The target is a bacterial SET domain-containing protein. The site is a patch of strands and loops where acidic side chains sit among hydrophobic and small polar ones.

Target sequence: MLLCKTILEKSPIHGIGVFAACDIPKGTVIWEFTDGFDQEISAGLIEGLPAPARDCILKYAYRKPDSDLYVHCADDTRFFNHSENPTITSTSVDGPDIAACDIRAGEELTIDYRSYDADWERKLRSF

Starting minibinder, 91 residues: GLVIKYTGKLEEVNPDFGIAELEVRVDPEKEELLSAEEYEEFMRLVDELKREIRRELEEAGYEVLSIRKIVRYDEKGQPYVILKVFIRERQ

Predicted starting complex, target first:
């Protein structure tokens, strides 16, 4: 679940991006997986879905590196764009995301997909 | 009432933060699978433990970044919980 105020806007990076609605100090916890809000979904379950639902999940969910489990964020977190110089850092598997630097209101929240998503190559290729 | 037991281990992930991992179970003397009502009580006790862990770690000078709850089932179908506690030193 997002723990800070954000706004969705057109992004100069790609499509829709997530932007800070307030100043965020370095080290602030931005996102954490929240039981009953976010979903952890097996590859087997995803394969059994109708194509539109499967395509949507595979577009937005990330795949955990050590399993066939996908994390499907229930909120605007799913729109975080990739950057090799990100404003947000993933801490570890199952861990929270934190602000990698001081972030000013109006700045885009970005994360390095390679640090947390086993499907990062596929997603970056489709940019 | 239900009695819970837990074991834990602190692991450093990198210089900036650590992970404590706790395995929380009902007393092994309870052989019956939890009823729906007992499952709700078990989860309430786990949530109380999460609050206590946060409080104790904060008193010890840590910042608790997150506590991830993962529900698992043993070979008999009895539920247990893994708590992953992500911490950072305050400095």
């Amino acid at each position: 679940m997002l723990l800070c105020k954000t706004i969705l806007e057109k992004s100069p990076i790609h499509g829709i991006g997530v932007f800070a609605a307030c100043d965020i100090p370095k080290g602030t916890v931005i996102w954490e997986f929240t039981d009953g809000f976010d979903q952890e979904i097996s590859a087997g379950l995803i394969e059994g879905l109708p194509a539109p639902a499967r395509d949507c999940i595979l577009k937005y969910a990330y795949r955990k590196p050590d399993s066939d489990l996908y994390v499907h964020c229930a909120d605007d977190t799913r729109f975080f764009n990739h950057s090799e110089n990100p404003t947000i850092t993933s801490t570890s598997v199952d861990g929270p995301d934190i602000a990698a630097c001081d972030i000013r209101a109006g700045e885009e929240l970005t994360i390095d997909y390679r640090s947390y998503d086993a499907d990062w190559e596929r997603k970056l290729r489709s940019f | 009432g239900l009695v819970i037991k837990y074991t834990g281990k602190l692991e450093e992930v990198n210089p900036d933060f650590g992970i404590a991992e706790l395995e929380v179970r009902v007393d092994p003397e309870k052989e019956e699978l939890l009823s729906a009502e007992e499952y709700e009580e078990f989860m309430r006790l786990v949530d109380e433990l999460k609050r206590e862990i946060r409080r104790e770690l904060e008193e010890a000078g840590y910042e608790v970044l997150s506590i991830r709850k993962i529900v698992r089932y043993d070979e008999k179908g009895q539920p247990y919980v893994i708590l992953k506690v992500f911490i950072r030193e305050r400095q």

Every structure here, and every gain, loss or neutral result, is computed rather than measured.

On the starting binder's third strand, L65 meets target V29, S66 hydrogen-bonds to target E32, and R68 forms salt bridges with target E40 and D94. On its fourth, K84 pairs with target D94, while F86 lies against the target's D94–G95–P96 loop. Each step edits the best design so far, the incumbent, and is compared with it.

Step 1 makes V13A and I70L, and predicted affinity rises. Position 13, on the first strand, has no lasting target contact either way. On the third strand, isoleucine 70 only grazes target D94, whereas leucine settles against it. That closer fit may explain the gain, which comes despite binder R68 losing its salt bridge to D94. Both edits carry forward.

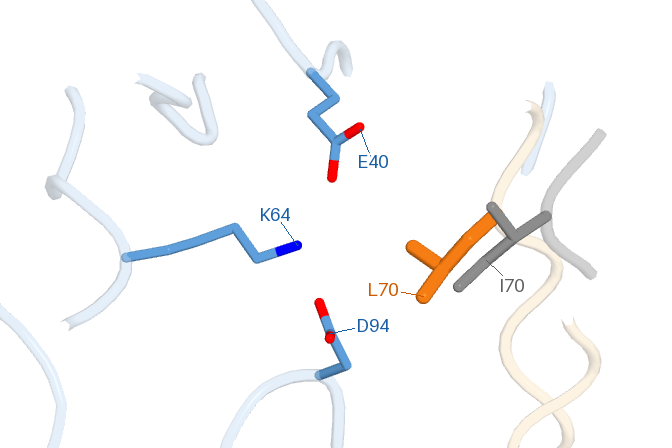
I70L near target E40, K64 and D94, with the old side chain gray, the new one orange and target residues blue. These views use one predicted model apiece and draw its polar contacts as dashes; only those that persist from model to model count as bonds in the text.

With N14S and L70Q, step 2 is expected to give a weaker binder. Serine loses the first strand's faint contact with target T91. Glutamine trades leucine's packing against target D94 for a hydrogen bond, and binder R68 regains its D94 salt bridge. These polar contacts apparently don't repay the losses, and the incumbent stays.

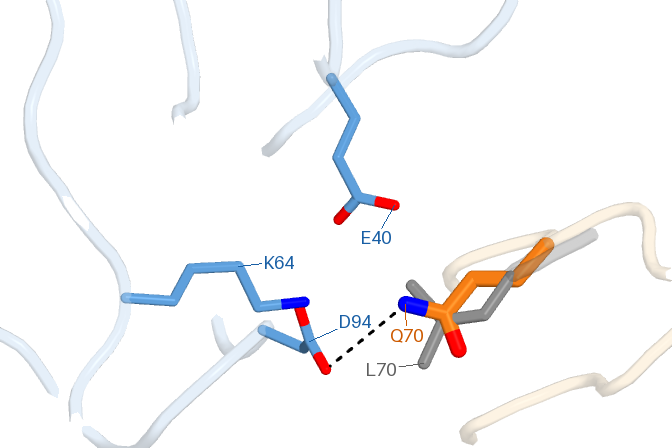
L70Q beside target E40, K64 and D94.

Step 3 tries F17L and R68N; the modelled interface deteriorates. On the second strand, leucine scarcely reaches target T91, where phenylalanine rested. Asparagine 68 keeps contact with target F33 and hydrogen-bonds to the D94 backbone, but being neutral it forfeits the E40 salt bridge. Either loss could matter, and neither edit is kept.

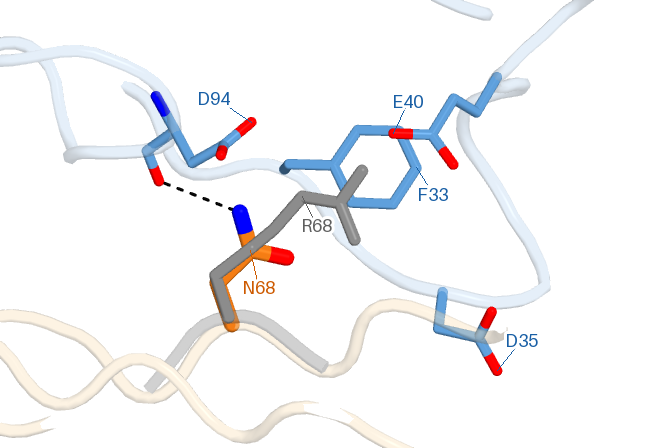
R68N among target F33, D35, E40 and D94.

In step 4, K69H and R88G are predicted to diminish binding sharply. The incumbent's K69, on the third strand, forms a salt bridge with target D35, and its R88, on the fourth, hydrogen-bonds to the target's G27 backbone. Glycine has no side chain to make that bond, but the rejected variant can't be placed reliably, so the cause is uncertain.

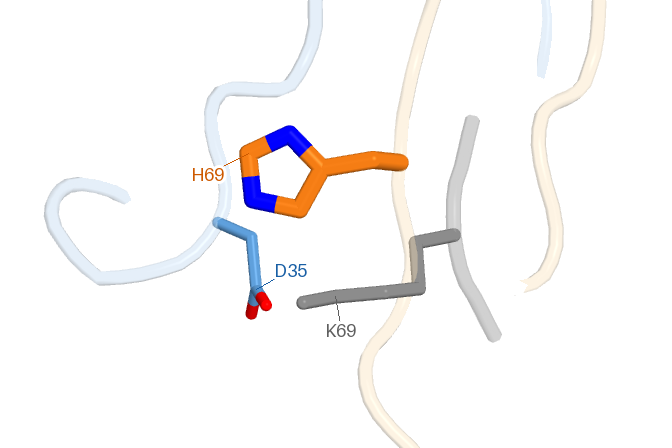
K69H next to target D35.

Step 5 combines S66A, L70R and F86Y, and predicted affinity falls steeply. No trustworthy binding arrangement emerges. Alanine lacks the hydroxyl that serine offers target E32, while the other edits make side chains lying against the target's D94 loop more polar. Any of them could be responsible, and all are dropped.

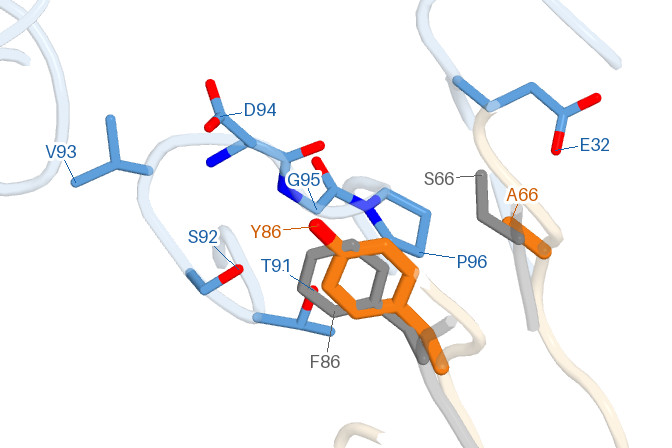
F86Y and S66A with target E32 and the T91–P96 stretch.

R68N, R72F and F86H make up step 6, which is predicted to bind far more weakly. Both third-strand arginines form salt bridges with target E40 in the incumbent, and neither replacement is charged. Histidine also offers the target's loop a smaller, more polar ring. These remain suspects only, since the discarded variant's placement is unclear.

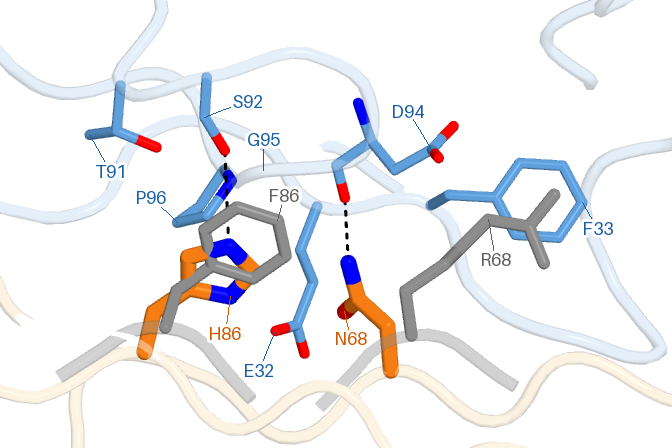
F86H and R68N near target E32, F33 and D94–P96.

Step 7 takes L70R and F86Y alone, and the modelled interface deteriorates badly. Arginine forms salt bridges with target E40 and D94, and tyrosine keeps the loop packing while hydrogen-bonding to the D94 backbone. However, the arginine sits near the target's positive K64, and binder K69 and R72 lose their salt bridges. The new contacts may come at the expense of existing ones. The incumbent holds.

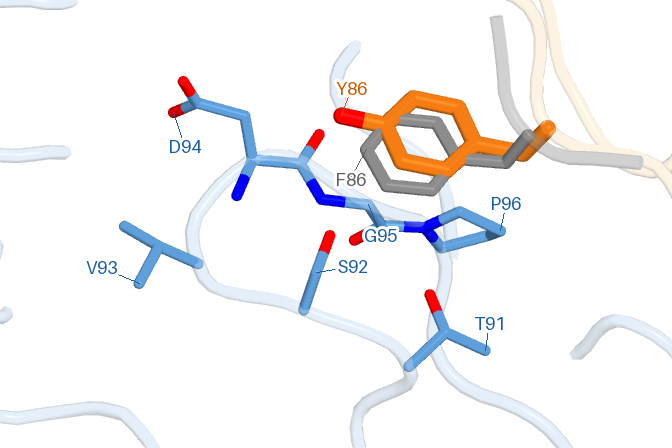
F86Y against target T91 through P96.

After I67A and K69H in step 8, the design is expected to be a much weaker binder. On the third strand, alanine loses a light touch on target E32, and histidine replaces the salt bridge to target D35 with a hydrogen bond. Binder L70 and K84 also stop packing against target D94, which may outweigh contacts gained elsewhere. Neither edit stays.

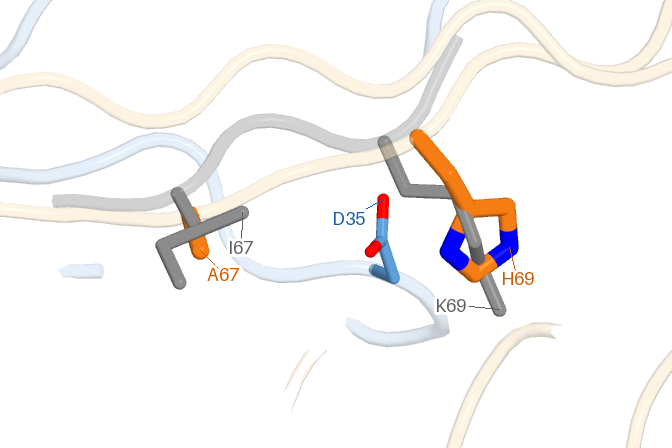
K69H and I67A with target D35.

Step 9 pairs L70Q with K84L, and predicted affinity falls. Leucine 84 still lies against target D94 but cannot make lysine's salt bridge to it, or the hydrogen bond to the target's V93 backbone. Glutamine 70 again swaps packing for a hydrogen bond, and binder R72 loses its bridge to target E40. Poorer charge pairing is a plausible cause, and the pair is set aside.

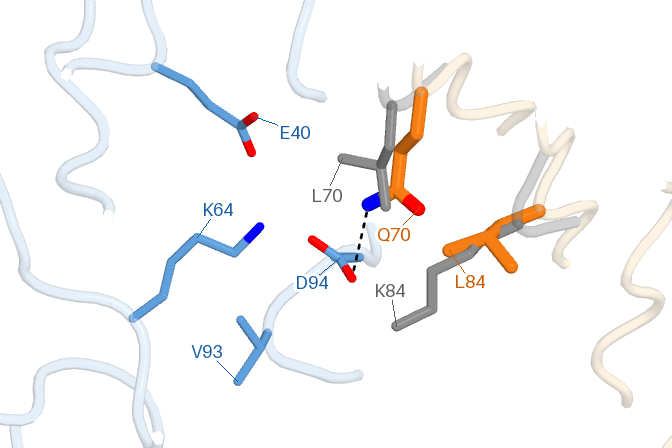
K84L and L70Q near target E40, K64, V93 and D94.

F17H and S66V, in step 10, are predicted to diminish binding greatly. Valine cannot donate serine's hydrogen bond to target E32 and adds bulk beside target P96, while histidine changes the ring that meets target T91. With no dependable model of the complex, the effects can't be traced, and the incumbent remains.

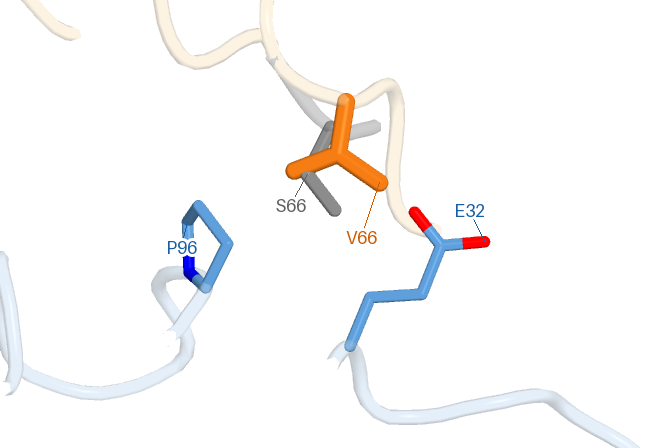
S66V with target E32 and P96.

Step 11 brings N14M and F17I, and the modelled interface improves. Methionine lies across target T89 and T91, where asparagine only brushed T91. Its long, nonpolar side chain plausibly suits the threonine methyl groups. Isoleucine 17 makes just glancing contact with target T91 and I98, and binder K69 loses its salt bridge to target D35. The credit can't be divided, and both edits join the incumbent.

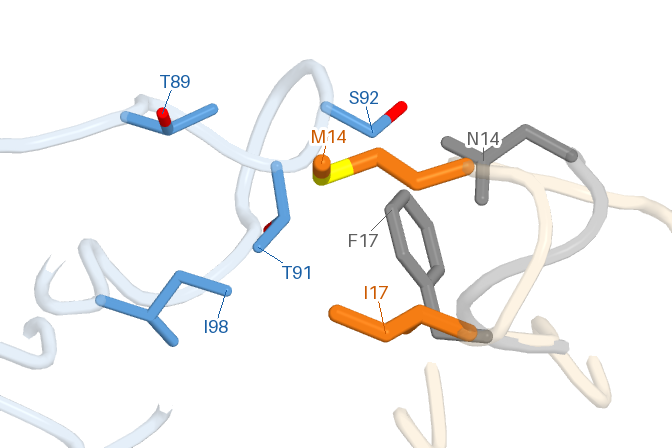
N14M and F17I by target T89, T91, S92 and I98.

For step 12, M14L and F86M, predicted affinity falls a long way. Branched leucine may not span the target's threonines as methionine does, and position 86 loses the flat ring covering target D94–P96. The variant has no reliable placement to confirm either idea, and it is dropped.

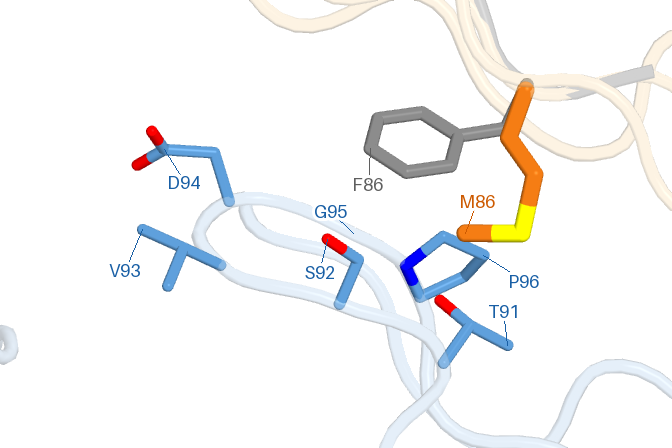
F86M laid onto the earlier design's pose, beside target T91 through P96.

Step 13 introduces M14H, L65R and F86G, giving a design expected to be a far weaker binder. Histidine brings polarity to the target's threonines, arginine puts charge where leucine met hydrophobic target V29, and glycine removes the ring entirely. Lost nonpolar packing is a reasonable guess, though the binding geometry is unresolved. None is retained.

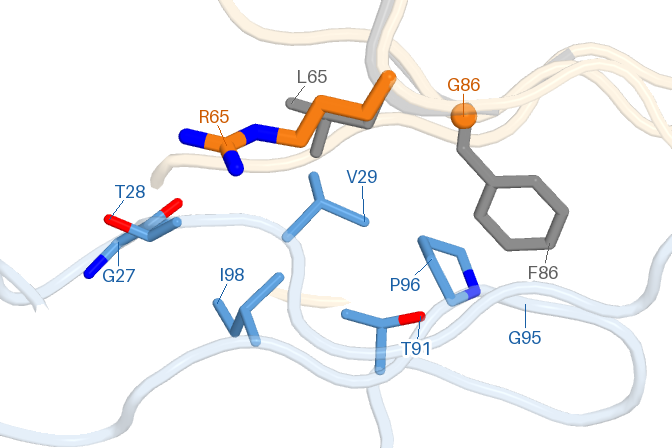
L65R and F86G laid onto the earlier design's pose, near target V29, G95, P96 and I98.

K69R and R90K in step 14 leave predicted affinity essentially unchanged. Arginine 69 restores a salt bridge to target D35, while position 90, in a binder loop, has no persistent target contact before or after. That bridge seems to add little here, and the incumbent stands.

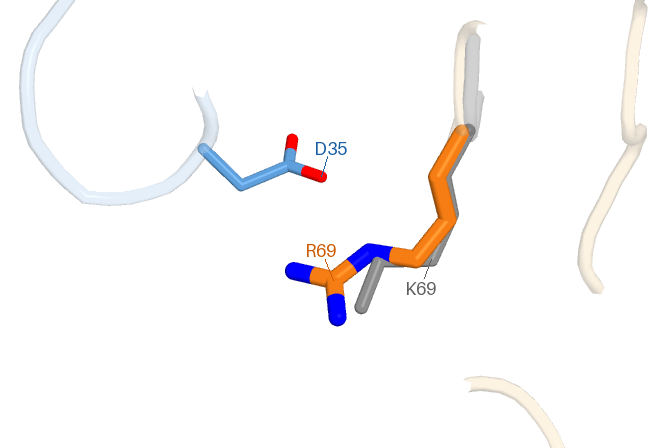
K69R alongside target D35.

Step 15, A13V with F86L, is predicted to bind much more weakly. The incumbent's alanine only skims target T91 and S92, and the starting design accommodated valine there. Suspicion therefore leans toward leucine, which is hydrophobic but lacks phenylalanine's flat face for the target's loop. How this rejected variant would sit is unclear.

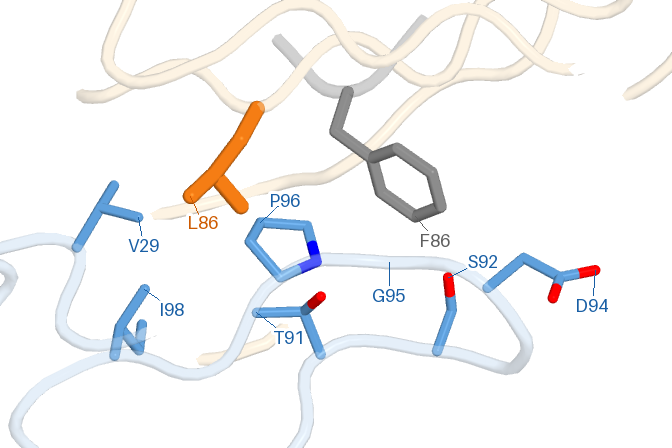
F86L among target V29, T91, S92, D94–P96 and I98.

In step 16, V3R, G8S and E11K are predicted to boost binding. Position 3 is in a loop and the others are on the first strand, and none holds a target contact before or after. Binder K50 also loses a salt bridge to target D35, so contacts don't explain the gain. Added positive charge might suit the acidic site, but that is speculation. All three edits are kept.

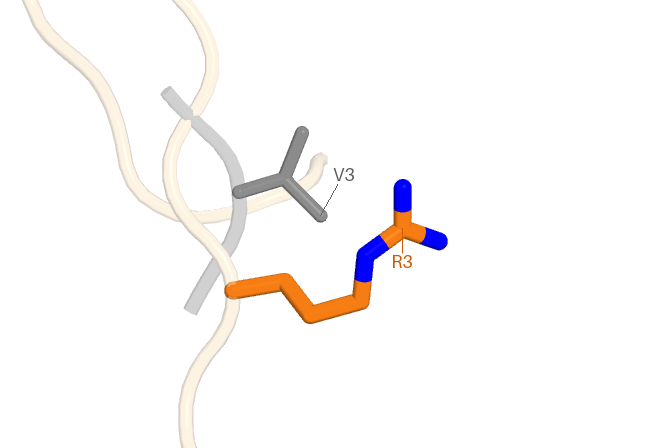
V3R, with no target residue close enough to be drawn.

That design is the overall best. It carries V3R, G8S, E11K, V13A, N14M, F17I and I70L, has a confidently modelled interface, and is predicted to bind far more tightly than the start.

Final sequence: GLRIKYTSKLKEAMPDIGIAELEVRVDPEKEELLSAEEYEEFMRLVDELKREIRRELEEAGYEVLSIRKLVRYDEKGQPYVILKVFIRERQ

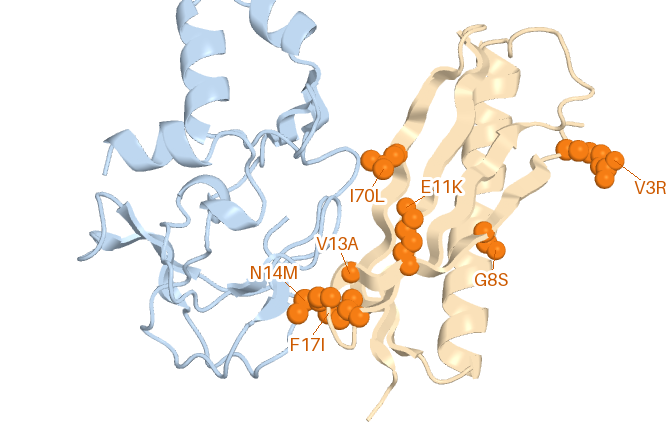
The final complex, with the target pale blue, the binder pale orange and side chains that differ from the start as orange spheres.

For this target, the predictions favor nonpolar packing alongside well-placed positive charges. The packing comes from binder M14 on target T89 and T91, L65 on target V29, L70 against target D94, and aromatic F86 over target D94–P96. The charges are binder R68 and R72 facing target E40, and K84 facing target D94. Binder S66 supplies a small hydrogen-bond donor for target E32, and R88 reaches the target's G27 backbone. A salt bridge to target D35 looks optional.

The predictions argue against replacing F86, since every variant that did so fared far worse, though always with other edits present. With the same caveat, they disfavor polar or charged residues at binder position 70, removing the S66 hydroxyl, and neutralizing the partners of target E40 and D94. An extra hydrogen bond or salt bridge appears to be a poor trade when it costs existing packing.